# Reading a basic, greasy groove: a two-helix binder for chorismate mutase

What does a small protein need in order to hold on to this site? The target is chorismate mutase from Brevundimonas, an enzyme that converts chorismate to prephenate. The site is built mostly from helices and mixes two surfaces. One is greasy, with L13, L16, A23, V57, A60, A61 and W75. The other is rich in positive charge, with K22, R26, R27, K38, K43 and R49, though E12 and E86 add negative spots. A binder has to cover the grease without leaving the charges unanswered.

Everything here, structures and binding effects alike, is computed; nothing has been measured.

The target's sequence: MRERKLATLRTELDALDRQMVKALARRQRVVEAIARLKGDPDKVRDPTRIEAVLANVLRAADLAGLSPAIAEPVWRLLVDRCADHEAAWLQARAEPPRDSCCGCQEDSAVR

The binder is a 72-residue minibinder with two helices. Of the positions discussed below, 6 to 32 lie on the first helix and 38 to 65 on the second. Each round tests its replacements on the template, the best design so far.

The starting design, and first template: MKKLTKKELMKEAEKLFDGFMDKAEKMIERAEENGAGDDELDDIEDLVDNAFAYYMFFLIYINFYVDDDDDG

The predicted pose of the binder on its target:
Amino acid sequence: MRERKLATLRTELDALDRQMVKALARRQRVVEAIARLKGDPDKVRDPTRIEAVLANVLRAADLAGLSPAIAEPVWRLLVDRCADHEAAWLQARAEPPRDSCCGCQEDSAVR
Amino acid sequence: MKKLTKKELMKEAEKLFDGFMDKAEKMIERAEENGAGDDELDDIEDLVDNAFAYYMFFLIYINFYVDDDDDG
């Protein structure tokens, strides 16, 4: 009885995790499109905007009853990793590989 | 008035999130066509960030704030 309840809750948590991953993937793709239009990796990471986003997140977390001790570091890490990903994505799109190595793997020439 | 179950509420929240992202994608497409400046792109990014944050918190709120007598 209690074990069946626990198994049901674990199944629900697994589904919630998959929904969160799906939402993150969708957010990533949309933000990549925005970064492409900005075109400048330095414009992707703006400390003033990051702090404004975190302030809004903390207000939303308070309304939802989520501890700011959880929300703030999680969202700060998310924003930081996403900014790194967007910058790398922009560089890959803006600088197609030369045929340096057609296989030489960037070696080298530079990297 | 209908009383939505936890799963129905989570599904409705997902529809709202997907709808916001659909609109954001169309706004991005239009911004590309019109050569939008950084202010418009920042507004779209704010929409995306807010919609995502509220969606994640709605999922948490719905899933864990619905009472279950067995879980206390």

## 1. Positions 14, 25 and 61

On the binder, E14 pairs with target K22, E25 pairs with target R26 and rests on V30, and Y61 lies against target A64. Do E to V at position 14, E to Y at position 25 and I for Y at position 61 together weaken binding?

Yes, the prediction is that they do, so the template stays as it was. V14 now meets target Q19, Y25 meets A33, and I61 has only a slight touch on A64. Two acids that faced basic residues are gone, which probably costs attraction, though the three effects can't be separated.

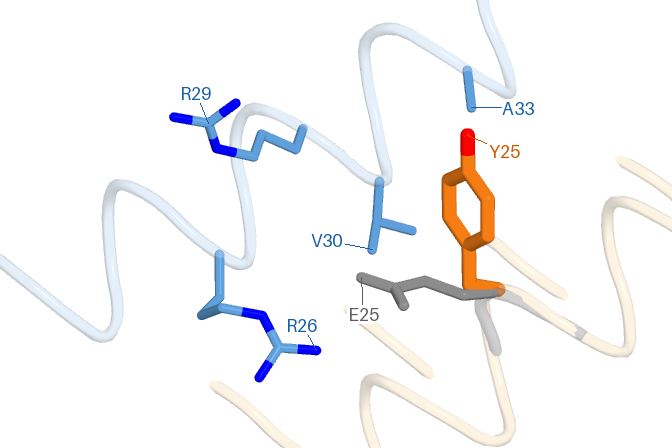
Close-up of E to Y at position 25, with the old side chain in gray, the new one in orange and target residues R26, R29, V30 and A33 in blue. In every panel, a dashed line is a polar contact in that particular model; only those that persist from model to model count as bonds in the text.

## 2. Positions 10, 28 and 57

M10 grazes target L16 and Q19, I28 sits against A33 and I34, and F57 reaches V57, A60, A61, L66 and W75. I was wondering whether you might tell me if M to R at position 10, I to V at position 28 and F to M at position 57 make this a weaker binder.

Not weaker; stronger, by prediction, and all three carry forward. R10 lies along target Q19 and its backbone hydrogen-bonds there. V28 keeps both its contacts. M57 gives up target V57 but gains A64. A flexible methionine may follow this greasy pocket well, but the credit belongs to the trio.

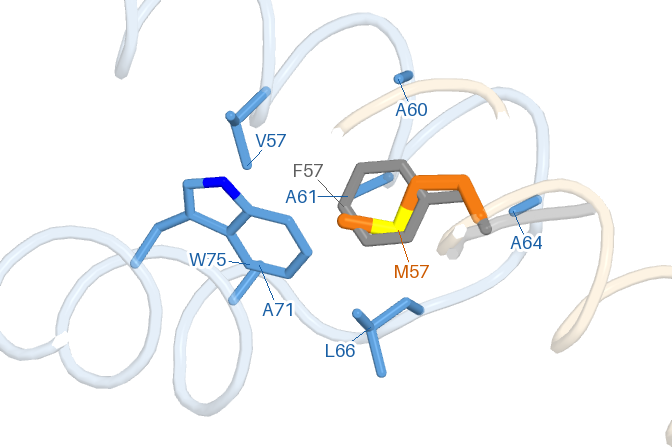
Close-up of F to M at position 57, with target residues V57, A60, A61, A64, L66, A71 and W75.

## 3. Positions 22 and 49

D22 forms a salt bridge with target R26. D49 forms one with target R27 and also touches V53. Are D to G at position 22 and D to E at position 49 something I'd regret ordering, binding-wise?

Not really; predicted binding is about the same, and the template stands. G22 has almost no hold on R26, while E49 keeps both of its partners. Binder residues D18 and E25 also face R26, so the loss of one acid there may be cushioned.

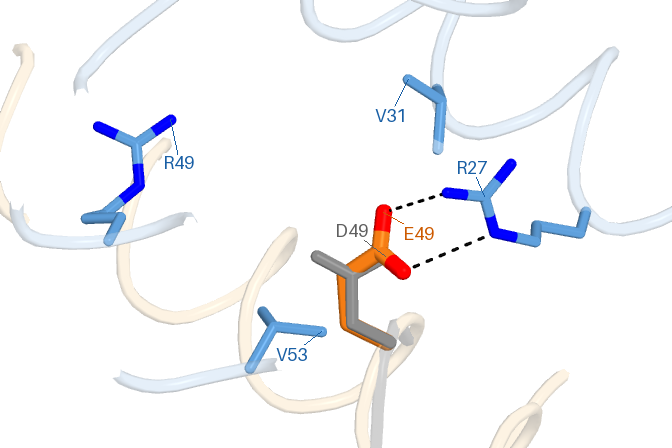
Close-up of D to E at position 49, with target residues R27, V31, R49 and V53.

## 4. Positions 32, 54 and 59

E32 rests on target L37, Y54 on A60, and L59 on L16 and Q19. Would you keep a variant with E to T at position 32, Y to N at position 54 and L to W at position 59, or drop it?

Drop it; predicted binding suffers badly, and the template is unchanged. The model finds no placement it trusts, so there are no new contacts to read. One plausible cause is tryptophan's bulk where leucine fitted, but the other two replacements may share the blame.

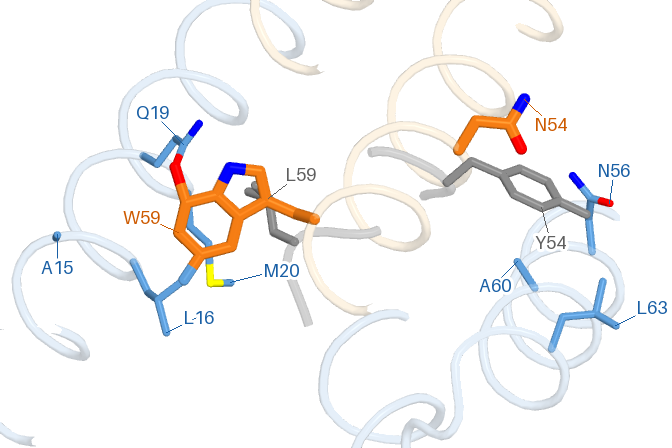
Close-up of L to W at position 59 and Y to N at position 54, with target residues A15, L16, Q19, M20, N56, A60 and L63.

## 5. Positions 11 and 63

K11 comes only loosely near target Q19, and N63 lies against L16. If it isn't too much trouble, could you let me know whether K to E at position 11 and N to Q at position 63 are likely to hurt the interaction?

No, they should actually help, and both join the template. E11 has no lasting partner on the target, but Q63 now covers L13 as well as L16. Elsewhere, binder K6 pairs with target E12, and binder E32 with R36. Glutamine's extra length probably explains its wider reach; whether it explains the gain is less certain.

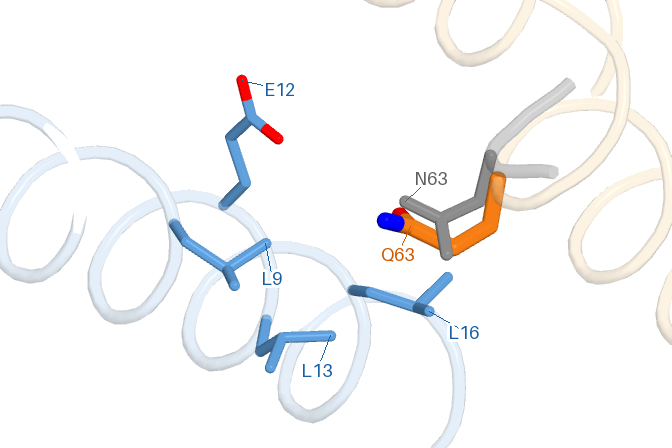
Close-up of N to Q at position 63, with target residues L9, E12, L13 and L16.

## 6. Positions 14, 28 and 41

E14 pairs with target K22, V28 sits on A33 and I34, and L41 on L37 and K38. True or false: E to D at position 14, V to A at position 28 and L to M at position 41 together strengthen binding?

False; the prediction is much weaker binding, and the template stays. Again the model settles on no reliable arrangement, so contacts can't explain the result. Alanine offers less greasy surface than valine, which may contribute, but the trio can't be untangled.

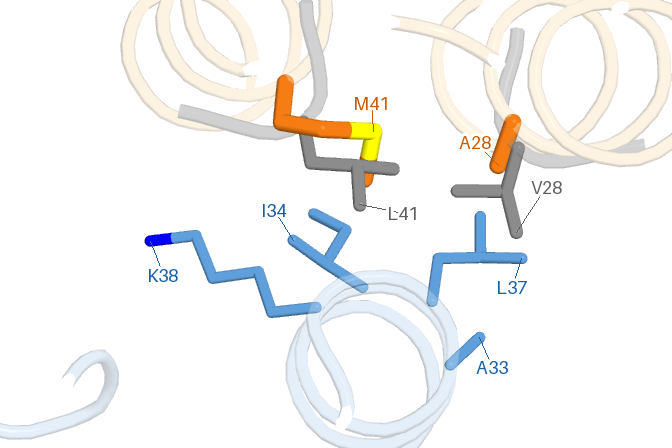
Close-up of L to M at position 41 and V to A at position 28, with target residues A33, I34, L37 and K38.

## 7. Positions 32, 53 and 64

E32 pairs with target R36 and rests on L37. A53 only brushes V57 and W75, and F64 has no steady partner. Do E to D at position 32, A to T at position 53 and F to L at position 64 weaken binding?

No, they are predicted to strengthen it, and all three carry forward. D32 keeps L37 but loses R36. T53 now sits firmly on target V57, and L64 lightly meets A64 and G65. Nearby, binder Y54 gains a hydrogen bond to target N56. Threonine's larger side chain may fill space that alanine left open, though the gain is shared.

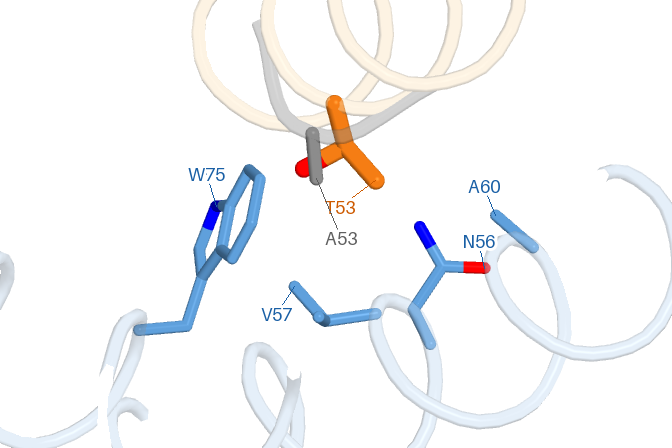
Close-up of A to T at position 53, with target residues N56, V57, A60 and W75.

## 8. Position 57

M57 covers target A60, A61, A64, L66 and W75. I was wondering whether you might tell me if M to F at position 57, a return to the starting residue, makes this a weaker binder.

Yes, a weaker binder, by prediction, so methionine stays. F57 regains target V57 but loses A64 and L66. As the only replacement, it isolates the effect: here the stiffer aromatic ring probably suits the pocket less well than methionine's flexible chain.

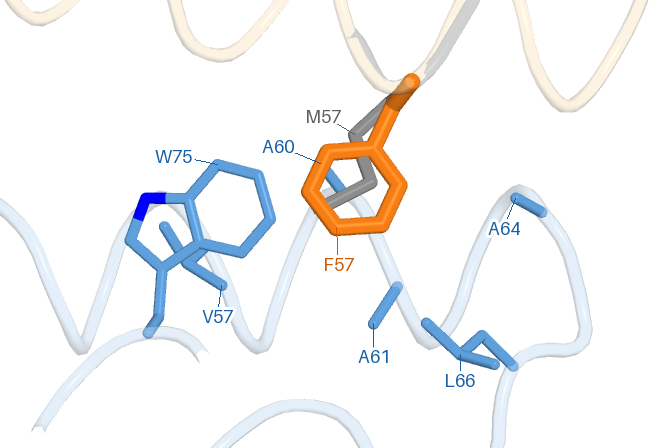
Close-up of M to F at position 57, with target residues V57, A60, A61, A64, L66 and W75.

## 9. Positions 10, 14 and 53

R10 hydrogen-bonds to target Q19 through both backbone and side chain, E14 pairs with K22, and T53 sits on V57. Are R to H at position 10, E to T at position 14 and T to W at position 53 something I'd regret ordering?

Very probably; predicted binding gets much worse, and the template stays. H10 still touches Q19 but without the hydrogen bonds, T14 has lost K22, and W53 adds W75 to V57. The extra aromatic contact apparently doesn't repay the lost polar ones, though no single replacement can be blamed.

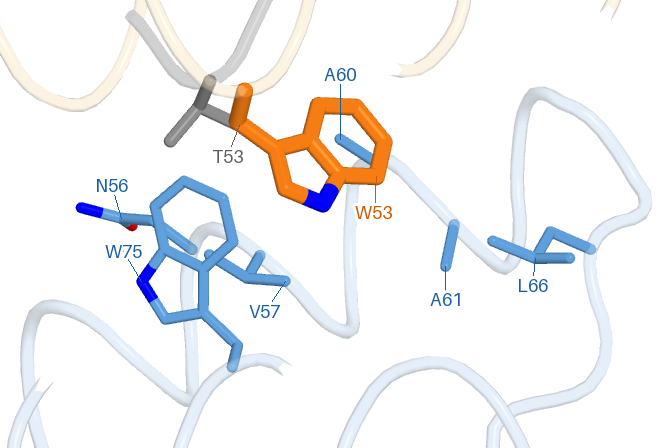
Close-up of T to W at position 53, with target residues N56, V57, A60, A61, L66 and W75.

## 10. Positions 6, 17 and 65

K6 forms a salt bridge with target E12, F17 rests on A23, and Y65 lightly meets A64 and G65. Would you keep K to E at position 6, F to L at position 17 and Y to M at position 65, or drop them?

Drop them; predicted binding falls sharply, and the template holds. E6 now sets a negative charge near target E12, L17 still reaches A23, and M65 has no steady partner. Repulsion at E12 is a likely contributor, but not an isolated one.

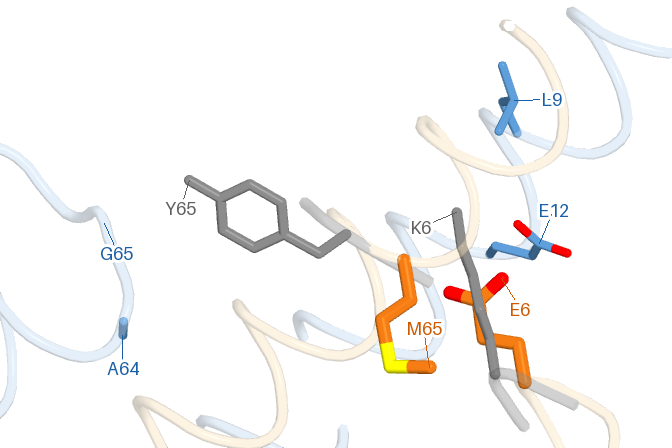
Close-up of K to E at position 6 and Y to M at position 65, with target residues L9, E12, A64 and G65.

## 11. Positions 38 and 41

Binder D38 pairs with target K43, and binder L41 lies on target L37 and K38. If it isn't too much trouble, could you let me know whether D to Q at position 38 and L to F at position 41 are likely to hurt the interaction?

Yes, they likely hurt it, and the template is kept. The side chain of Q38 hydrogen-bonds to the backbone of target K38 and still touches K43, while F41 keeps both old contacts. A neutral amide can't replace the salt bridge, which may be the cost, though F41 could also matter.

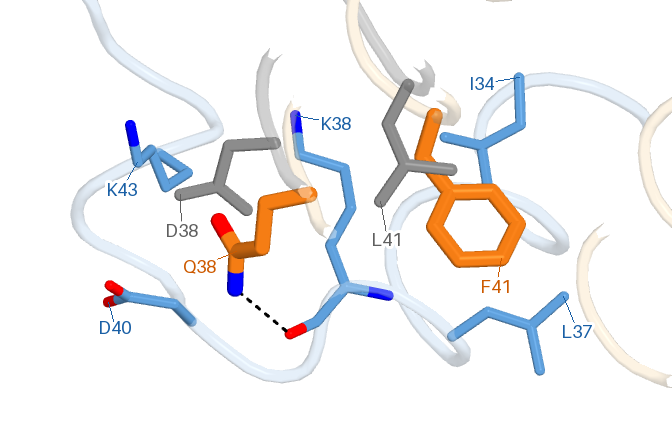
Close-up of L to F at position 41 and D to Q at position 38, with target residues I34, L37, K38, D40 and K43.

## 12. Position 65

Y65 makes only light contact with target A64 and G65. True or false: Y to H at position 65 strengthens binding?

True, binding is predicted to improve, and H65 enters the template. Its side chain now hydrogen-bonds to the backbone of target A64, although binder M57 loses its own touch on A64. This replacement stands alone, so the gain is its own; the new polar contact is the likely reason.

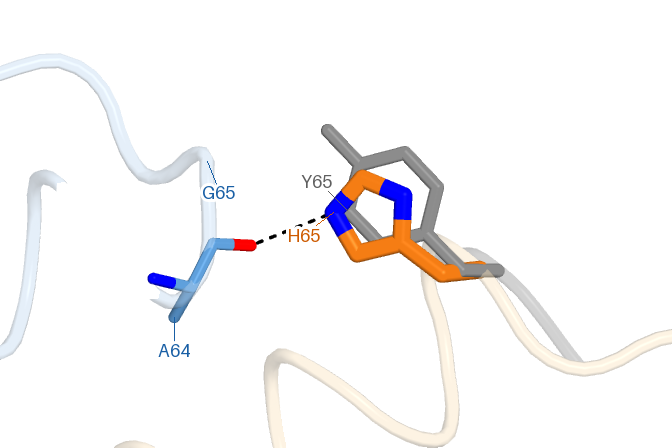
Close-up of Y to H at position 65, with target residues A64 and G65.

## 13. Positions 52 and 61

F52 is buried among target A23, L24, R27 and L78, and Y61 lies on A64. Do F to A at position 52 and Y to L at position 61 weaken binding?

Yes, severely, by prediction, and the template stays. A52 keeps only a faint touch on R27, while L61 still meets A64. Binder H65 also loses its hydrogen bond to A64. Removing a large aromatic side chain probably leaves a greasy gap, though L61 may add to the damage.

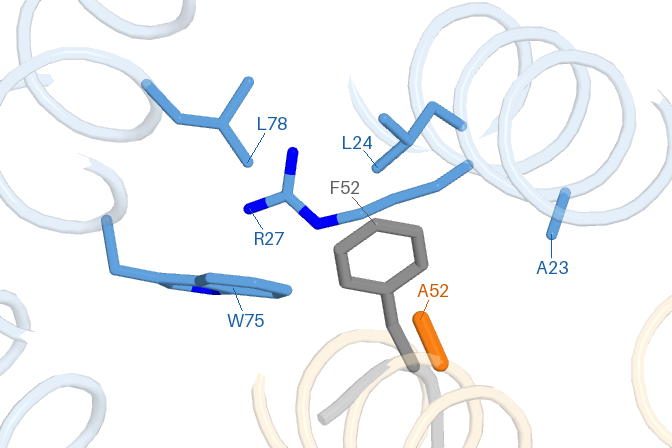
Close-up of F to A at position 52, with target residues A23, L24, R27, W75 and L78.

## 14. Positions 32 and 61

D32 rests on target L37, and Y61 on A64. I was wondering whether you might tell me if D to I at position 32 and Y to V at position 61 make this a weaker binder.

Yes, a much weaker one, by prediction, so neither is kept. Yet I32 still meets L37 and V61 still meets A64. Some contacts elsewhere disappear, including the hydrogen bond from binder Y54 to target N56, but the contacts at the replaced positions don't explain so large a drop.

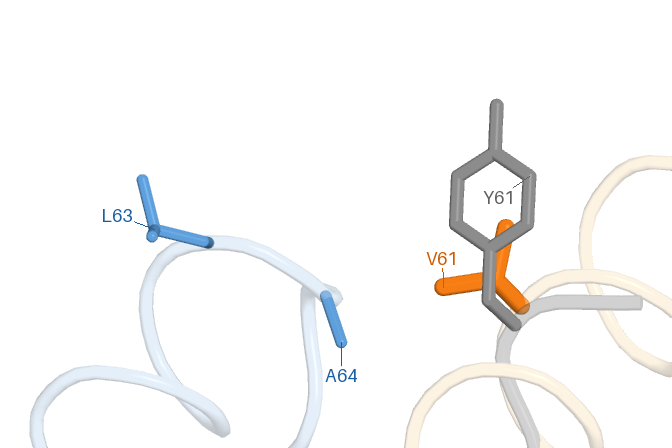
Close-up of Y to V at position 61, with target residues L63 and A64.

## 15. Positions 45, 56 and 58

E45 pairs with target K38 and touches I34, but sits near the like charge of E86. M56 covers M20 and W75, and F58 has no steady partner. Are E to A at position 45, M to I at position 56 and F to S at position 58 something I'd regret ordering?

Not really; predicted binding is about the same, and the template stands. A45 barely reaches I34 and R49, I56 keeps both partners, and S58 still has none. Losing the attraction to K38 also removes the repulsion from E86, so the two may roughly cancel.

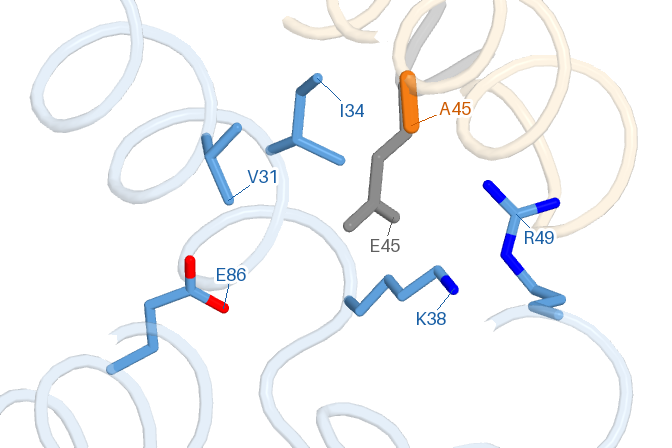
Close-up of E to A at position 45, with target residues V31, I34, K38, R49 and E86.

## 16. Positions 56 and 59

M56 covers target M20 and W75, and L59 covers L16, Q19 and M20. Would you keep M to I at position 56 and L to V at position 59, or drop them?

Drop them; predicted binding suffers, and the template remains. I56 again keeps its partners, but V59 holds only L16. Valine's shorter side chain is the likelier problem, since the same change at 56 came without a loss in the previous round, albeit in other company.

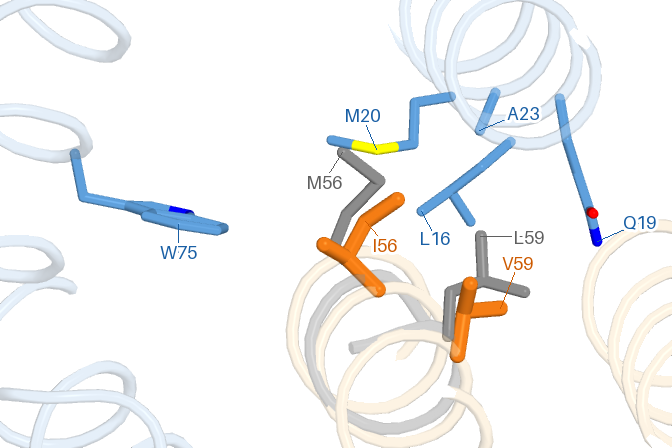
Close-up of M to I at position 56 and L to V at position 59, with target residues L16, Q19, M20, A23 and W75.

## 17. Positions 45, 57 and 63

E45 pairs with target K38, M57 covers A60, A61, L66 and W75, and Q63 hydrogen-bonds to E12 while resting on L13 and L16. If it isn't too much trouble, could you let me know whether E to A at position 45, M to F at position 57 and Q to M at position 63 are likely to hurt the interaction?

Yes, they likely hurt it a great deal, and the template is unchanged. A45 makes a backbone hydrogen bond to R49, F57 keeps only A60 and adds V57, and M63 touches only E12. F57 was already unfavorable alone; methionine's inability to replace glutamine's hydrogen bond may add to that.

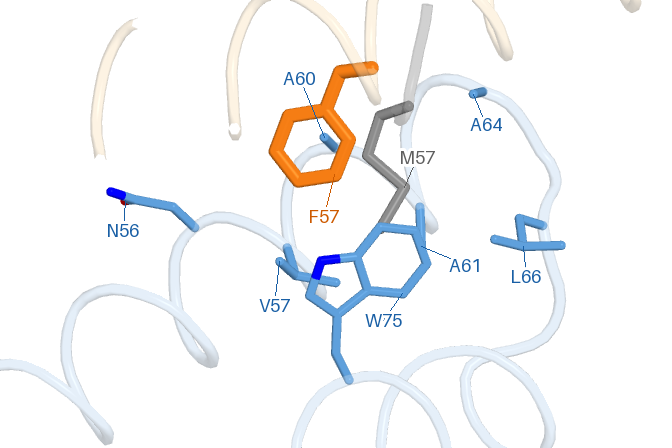
Close-up of M to F at position 57, with target residues N56, V57, A60, A61, A64, L66 and W75.

## 18. Position 6

K6 forms a salt bridge with target E12 and lies against it. True or false: K to R at position 6 strengthens binding?

False; predicted binding is essentially unchanged, and lysine stays. R6 keeps the salt bridge but loses some of the close contact. Both side chains carry a positive charge, which is probably what matters most beside E12.

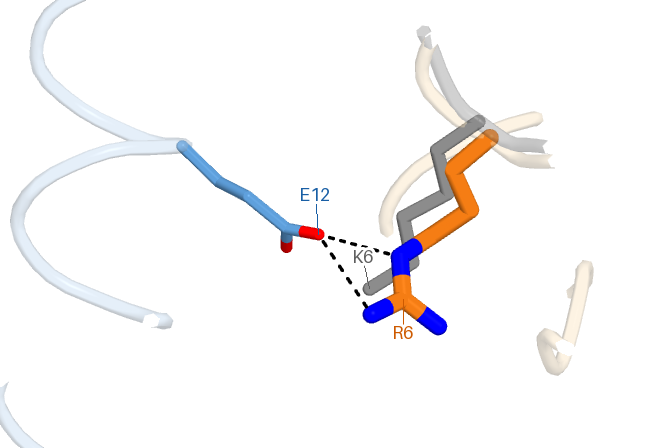
Close-up of K to R at position 6, with target residue E12.

## So which design comes out ahead?

It is the template from round 12, predicted to bind far better than the starting design. It carries R10, E11, V28, D32, T53, M57, Q63, L64 and H65.

The final design: MKKLTKKELREEAEKLFDGFMDKAEKMVERADENGAGDDELDDIEDLVDNAFTYYMMFLIYIQLHVDDDDDG

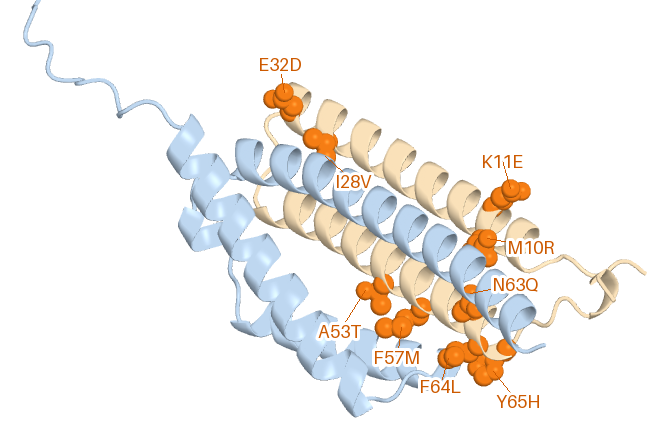
The whole final complex, with the target in pale blue, the binder in pale orange and the side chains that differ from the start as orange spheres.

## What does this target want from a binder?

In the greasy groove, the predictions favor side chains matched in shape, not simply the largest ones. Methionine at 57 beats phenylalanine in a direct test. Phenylalanine at 52, leucine at 59 and valine at 28 look worth keeping: their smaller replacements, and tryptophan at 59, appear only in losing combinations. Threonine at 53 arrives in a winning trio, and tryptophan there in a losing one. Tyrosine at 61 also seems worth keeping, since I, L and V all come with losses, though the contacts don't say why.

Along the basic face, the predictions favor acids: E14 toward target K22, D38 toward K43, and D18 and E25 toward R26. Not every acid is equally needed. The losses of D22 and E45 were each tolerated in one combination, and D and E look interchangeable at 49. At 14, however, even the swap to D came in a losing trio.

Near target E12 the preference flips. Position 6 wants a positive charge, K or R, and a negative one there is best avoided. Glutamine at 63 suits the same corner, reaching E12 as well as L13 and L16. At the loop end, histidine at 65 is favored on its own evidence, with a hydrogen bond to the backbone of A64.